The starting design is an 80-residue minibinder that lays one strand along a strand of its target and rests a helix beside it. The target is a Halobacterial output domain-containing protein from Haloferacales, possibly just one domain of it.

Target: MQPPVTNQHKIAPPVSATVGVVETVASIKGVRESDLQPLAEAVDTDFLDWLFEGTETTESPYAVVFSYSGYEITVRSDRTLTLRPK

Starting design: SEEERKRKLEILAEIMREAFKHYQDNGFSIAEADVYVYEDGRFELILRLGPGKNGNSEEYAKEFKEALRKLEELAEEIAQ

This is the structural model for those sequences.
């Protein structure tokens, strides 16, 4: 499956935000995770994980946006993940 | 009034951007913080992250969530 549009994915607990991003990007690109740029070179992974620690919430609508591996990545407070090709 | 409510939310968004700009100056993990107010009165707090470590990541994450909570409370009061 090679969709050209945004793909909405879910990072389900207990998967961390950082692991969820890397796994999803590797899957969409059809590569191994080891073939990707380390996520820590693109974003503060500790901050990302601390920000999304715990289960998803709908009480505080927020999102985080950053560039990674040729995509604009959006992670939302309900733990949905959107990838937009740059 | 509706105009006054929008103005208050814009002021709050600016306050939050200024607060997070301080954290950016000590690192670059938070490149930009914005509050979008949609036409129906909903809002969303957006952080644009850059590479690198922002010093005390746990502390910044907690402060972000607290600021968002306060903004949500005010938005609910204004929407009444």
């Amino acid at each position: 499956m090679q969709p050209p549009v945004t793909n909405q994915h879910k990072i389900a607990p207990p998967v961390s935000a950082t692991v969820g991003v890397v796994e999803t990007v590797a899957s969409i690109k059809g590569v191994r995770e080891s073939d990707l740029q380390p996520l820590a070179e693109a974003v503060d992974t500790d901050f990302l994980d601390w920000l999304f620690e715990g289960t998803e919430t709908t009480e505080s609508p927020y999102a985080v946006v950053f560039s990674y591996s040729g995509y604009e990545i959006t992670v939302r407070s309900d733990r949905t993940l959107t990838l937009r090709p740059k | 009034s509706e105009e006054e409510r929008k103005r208050k939310l814009e002021i709050l968004a600016e306050i939050m951007r200024e607060a997070f700009k301080h954290y950016q100056d000590n690192g670059f993990s938070i490149a930009e913080a914005d509050v979008y107010v949609y036409e129906d009165g909903r809002f969303e707090l957006i952080l644009r992250l850059g590479p690198g470590k922002n010093g005390n990541s746990e502390e910044y994450a907690k402060e972000f969530k607290e600021a968002l909570r306060k903004l949500e409370e005010l938005a609910e009061e204004i929407a009444q």

The binder's L45, L47 and L49, on its second strand, form backbone hydrogen bonds with the target's P61, A63 and V65. Its second helix covers the target's F47, W50 and L51. All structures and outcomes here are computed, with each verdict coming from a predicted interface rather than an experiment. Each round mutates the baseline, the best design so far, and only improvements are carried forward.

What do E44→D, L49→V, K53→N and A61→F do to the starting design? Predicted binding is about the same. The smaller V49 still reaches the target's V43, F47 and V64, and the bulkier F61 meets the same target helix residues as alanine did. N53 loses a salt bridge to the target's D46, but new contacts nearby may compensate.

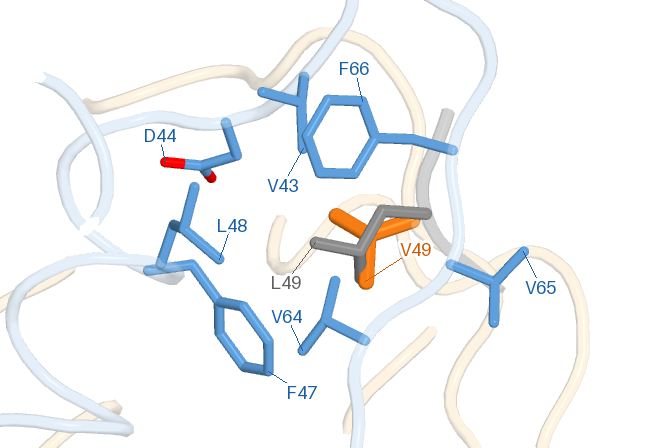
L49→V near the target's V43, F47 and V64, with the old side chain gray, the new one orange and target residues blue. Here and below, any dashes link polar atoms that lie close in one sampled model; some don't hold up in repeat predictions, and the text doesn't count them.

How does the design fare with K53→L, N54→I, E58→I and E72→Q? It is a comparable predicted binder. On the binder's helix, Q72 gains hydrogen bonds to the target's S60. The salt bridges from binder positions 48 and 53 disappear, so gains and losses may cancel.

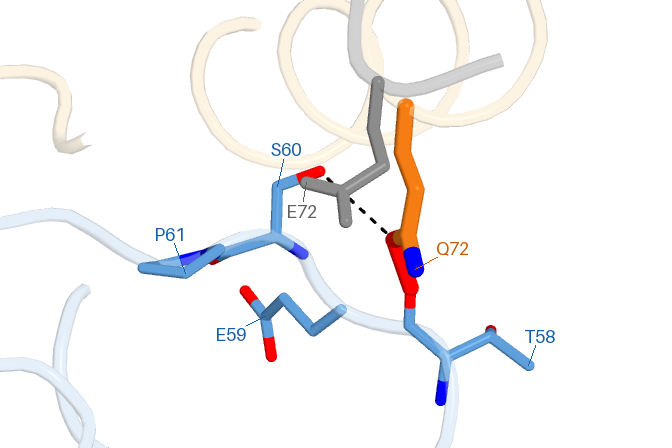
E72→Q beside the target's T58, E59, S60 and P61.

What about S29→P and E58→K? The pair is predicted to stabilize the complex and enters the baseline. Loop residue 29 had no steady contact, but as proline it leans on the target's F47. K58 lies against the target's W50 as glutamate did, and a positive charge may better suit that aromatic ring and the acidic surface nearby. Either mutation could be responsible.

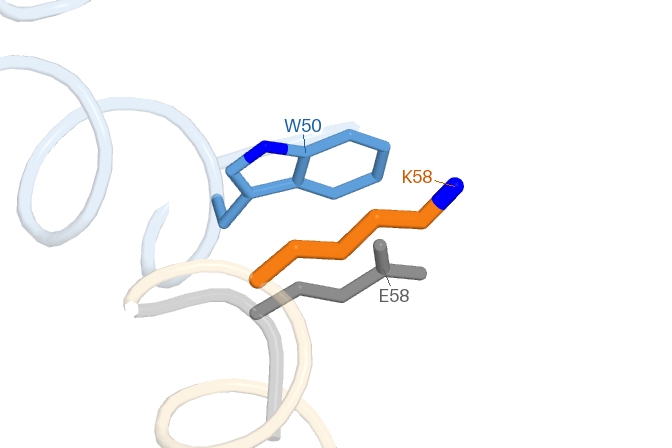
E58→K next to the target's W50.

Next, what follows from E44→K, L49→A, F64→Y and L68→F? The result is a poorer predicted binder. A49 keeps its backbone bond but is too short to reach the target's V43, F47 and V64, a plausible cost. K44 drifts from the target's P61, while the new aromatic residues on the helix keep their predecessors' partners.

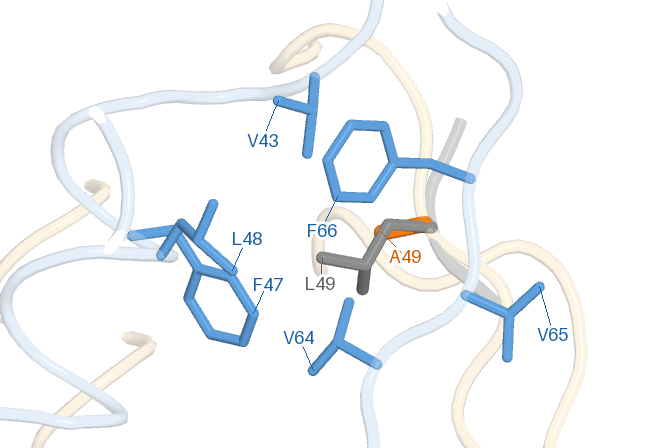
L49→A facing the target's V43, F47 and V64.

How does the complex respond to F43→L, R48→K, N54→E and K65→Q? These mutations are predicted to destabilize it. K48 lacks arginine's salt bridge to the target's E72, loop residue E54 loses the bond to the target's D44, and Q65 no longer bonds to the backbone of the target's E53. L43 also leaves the target's S60, so the blame cannot be assigned to one mutation.

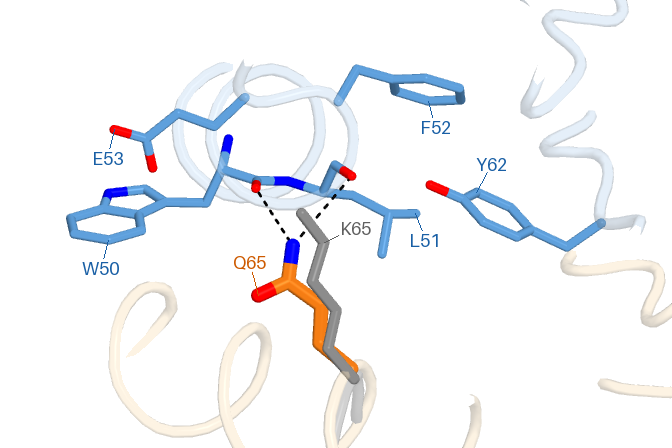
K65→Q near the target's W50, L51 and E53.

Where do F43→M and E76→K leave the design? Its predicted binding hardly changes. K76, previously an unengaged helix position, forms a salt bridge with the target's E59, while M43 only grazes the target's S60, which phenylalanine lay against.

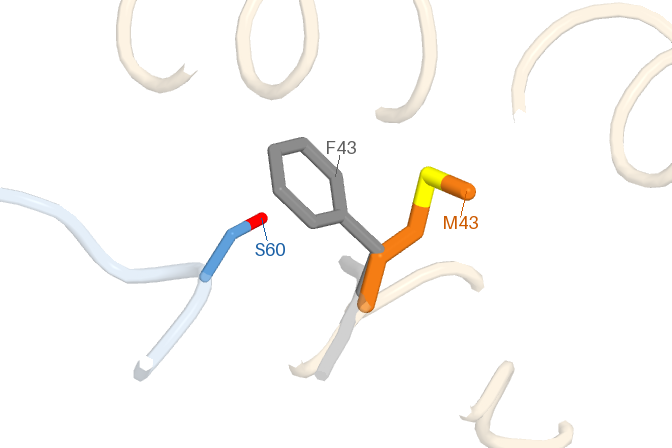
F43→M beside the target's S60.

What happens with L45→V and G50→P? This design is a better predicted binder and becomes the baseline. The contacts do not explain why: V45 keeps the same backbone bonds, and position 50 still only brushes the target. Valine favors strands and proline stiffens loops, so the pair may help hold the binding shape.

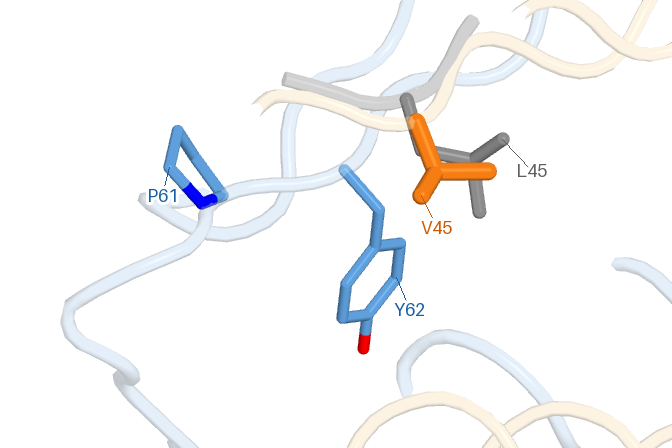
L45→V alongside the target's P61 and Y62.

What is the effect of E44→L and A61→S? The predicted stability of the complex holds level. L44 trades a salt bridge with the target's R76 for contact with its Y62, suggesting that the bridge is replaceable. The small S61 still fits against the target's F47, W50 and L51.

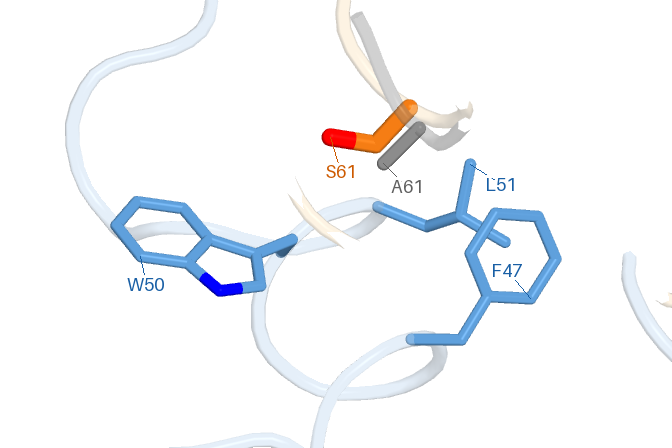
A61→S facing the target's F47, W50 and L51.

Now take F43→L, L49→W, N54→D and K58→I: what do they do? They make a far poorer predicted binder. W49 loses leucine's contact with the target's V64 and meets its D44, perhaps because the ring is too large for the site. D54 gives up the bond to the target's D44, whose charge may repel it. The binder's P29, R48 and P51 lose contacts too.

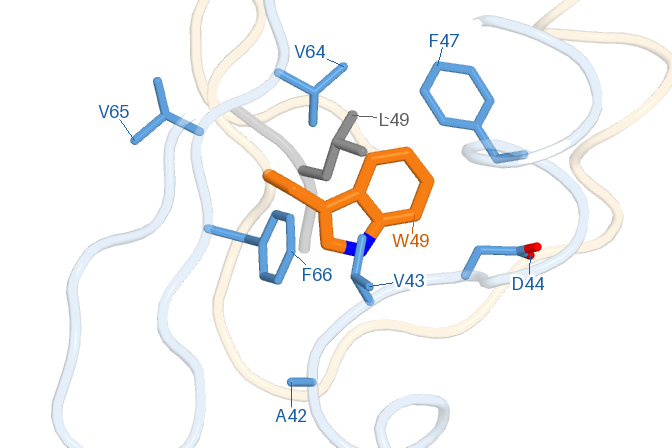
L49→W among the target's V43, D44, F47 and V64.

And V45→I with L49→I? Predicted binding stays much as it was. I45 adds contact with the target's Y62. I49 still covers the target's V43, F47 and V64, though its backbone bond to V65 is lost. Medium aliphatic side chains seem acceptable at both strand positions.

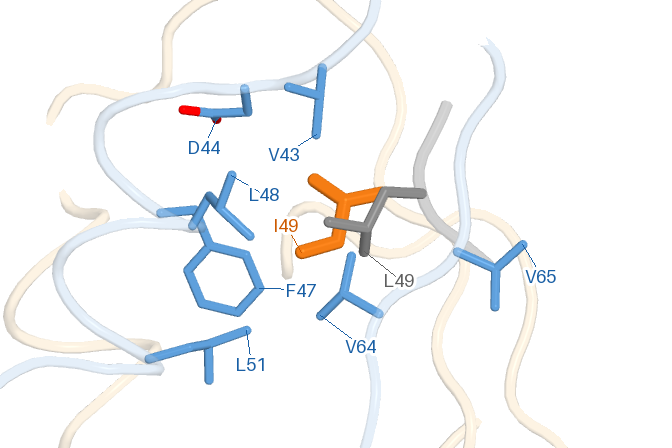
L49→I near the target's V43, F47 and V64.

What comes of F43→M and L68→M? Together they are predicted to stabilize the complex greatly, and both join the baseline. M68 keeps leucine's contact with the target's Y62, reaches its E59 and forms a backbone bond with its S60. The binder's K65, R69 and L71 also gain contacts with that target loop. Since F43→M brought no gain alongside E76→K, the flexible M68 is the likelier cause, though it is not tested alone.

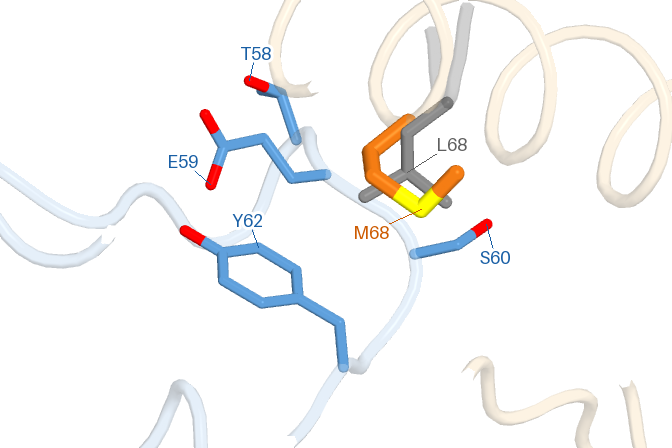
L68→M beside the target's E59, S60 and Y62.

How do E44→N, L47→P, R48→K and N54→K play out? The design is a much poorer predicted binder. Proline has no amide hydrogen to donate, and P47 loses the backbone bond to the target's A63, probably weakening the strand pairing. The salt bridges to the target's R76 and E72 vanish, as does the bond from the binder's M68 to the target's S60.

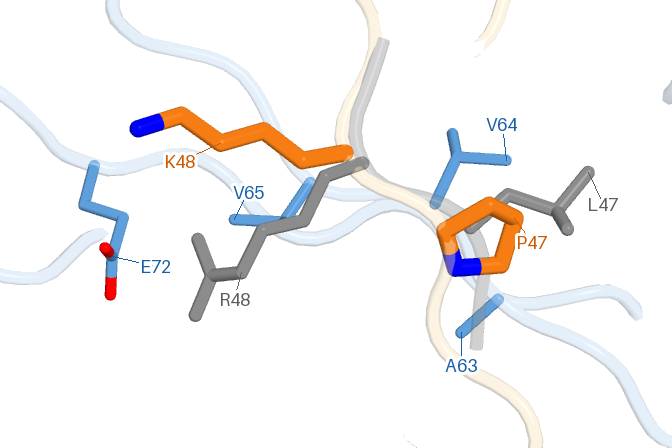
L47→P and R48→K near the target's A63, V64, V65 and E72.

What do the helix mutations A61→V and L71→A bring? They are predicted to destabilize the complex severely. A71 cannot reach the target's S60 as leucine did, and the binder's K65 and M68 lose contacts with the same loop. V61 keeps its partners. Earlier designs tolerated phenylalanine and serine there, so suspicion falls on L71→A, although branched valine is also a poor helix former.

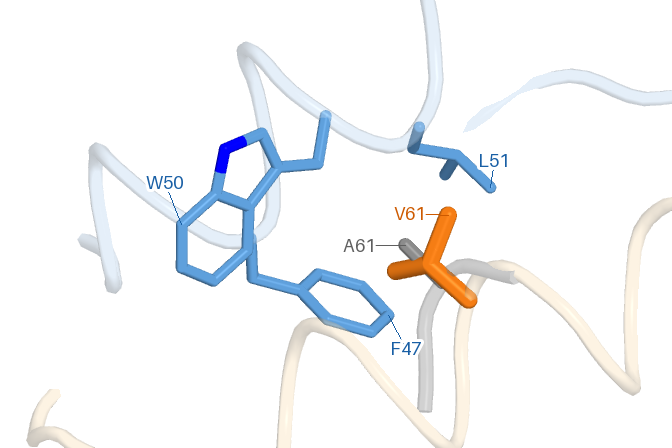
A61→V facing the target's F47, W50 and L51.

How about K65→Q and R69→P? This is a poorer predicted binder. Both original side chains formed salt bridges with the target's E59, and neither replacement does, although Q65 keeps its hydrogen bonds. Lost charge pairing is a likely cause, and proline may also distort the helix.

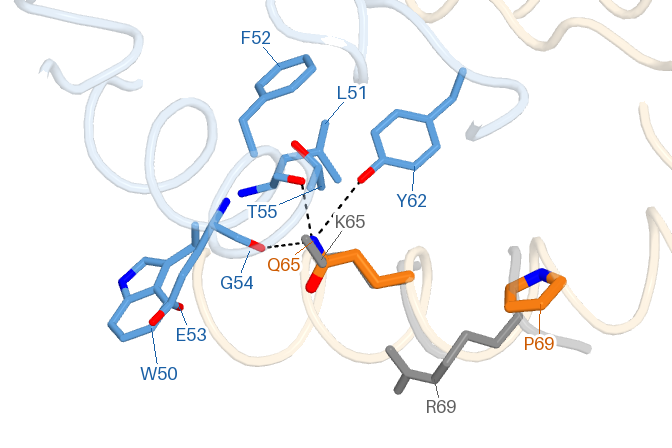
K65→Q and R69→P near the target's L51, E53 and Y62.

What do Y60→F and E72→K do to the baseline? They leave the predicted complex about as stable. F60 still meets the target's F47, so the hydroxyl seems dispensable. K72 stays against the target's loop, exchanging hydrogen bonds with its S60 for one to the backbone of its T57.

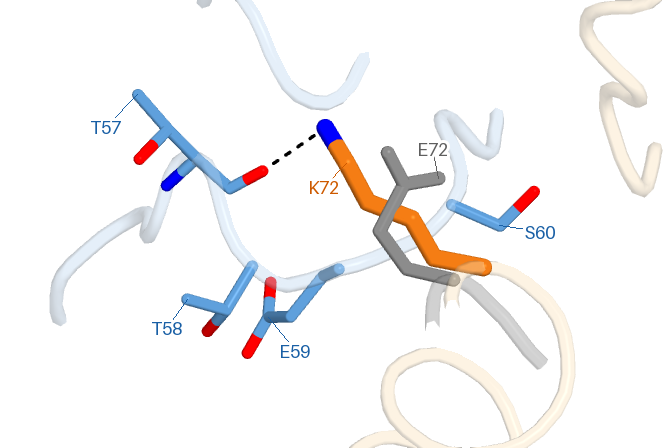
E72→K beside the target's T57, T58, E59 and S60.

What results from I46→L and R48→P? A large destabilization is predicted. Position 46 has little target contact either way, but P48 loses arginine's salt bridge to the target's E72 and most of its contact with the target's V65. Proline probably also strains the pairing strand.

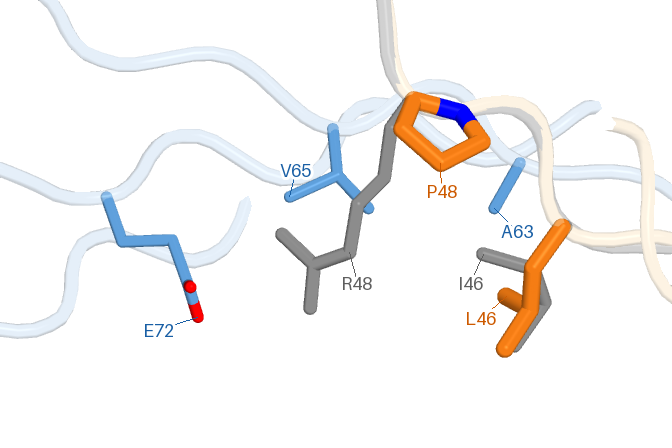
R48→P and I46→L near the target's A63, V65 and E72.

What happens with F28→A, R42→I, S57→P and E72→Q? They yield a better predicted binder, which becomes the baseline. Strand residue 42 had no steady partner, but as isoleucine it rests on the target's P61. A28 makes no steady contact, while nearby I30 now reaches the target's F47. P57 gives up a hydrogen bond to the target's D44 as the binder's N54 gains one, and Q72 keeps glutamate's contacts. The added hydrophobic contact may explain the gain, but no mutation is isolated.

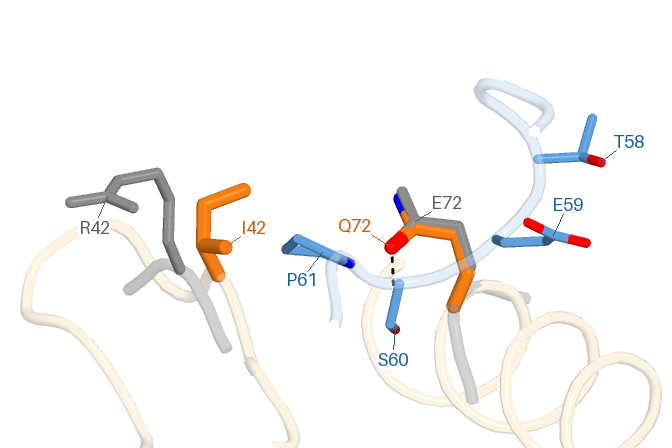
E72→Q and R42→I near the target's T58, E59, S60 and P61.

That design is the best overall, a far better predicted binder than the start, with a confidently modelled interface. It carries F28→A, S29→P, R42→I, F43→M, L45→V, G50→P, S57→P, E58→K, L68→M and E72→Q.

Final design: SEEERKRKLEILAEIMREAFKHYQDNGAPIAEADVYVYEDGIMEVILRLPPGKNGNPKEYAKEFKEAMRKLQELAEEIAQ

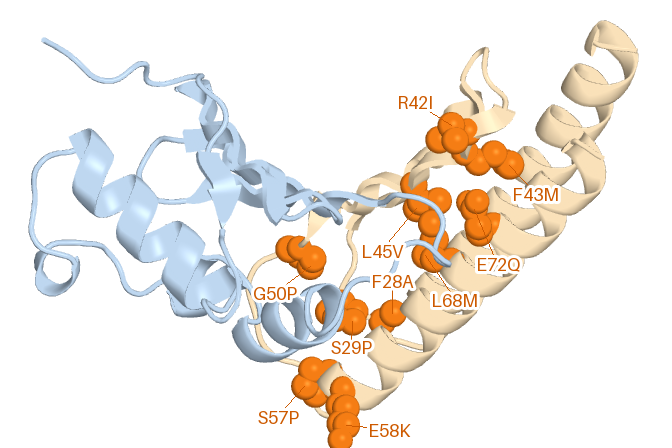
The final complex, with the target pale blue, the binder pale orange and side chains that differ from the start as orange spheres.

The predictions favor a binder whose residues 45 to 49 pair with the target's P61, A63 and V65, with arginine at 48 for the target's E72 and a medium aliphatic side chain at 49. They favor covering the target's F47, W50 and L51 with largely hydrophobic groups from binder positions 29, 30, 57, 60, 61 and 64. The largest gain comes with engaging the target's loop around E59 and S60, using binder M68 and L71, positive charges at 65 and 69, and a polar side chain at 72.

Judging from mutations made in combination, the things to avoid in the binder are proline at 47, 48 or 69, alanine or tryptophan at 49, acidic residues at 54, glutamine at 65, and alanine at 71 paired with valine at 61.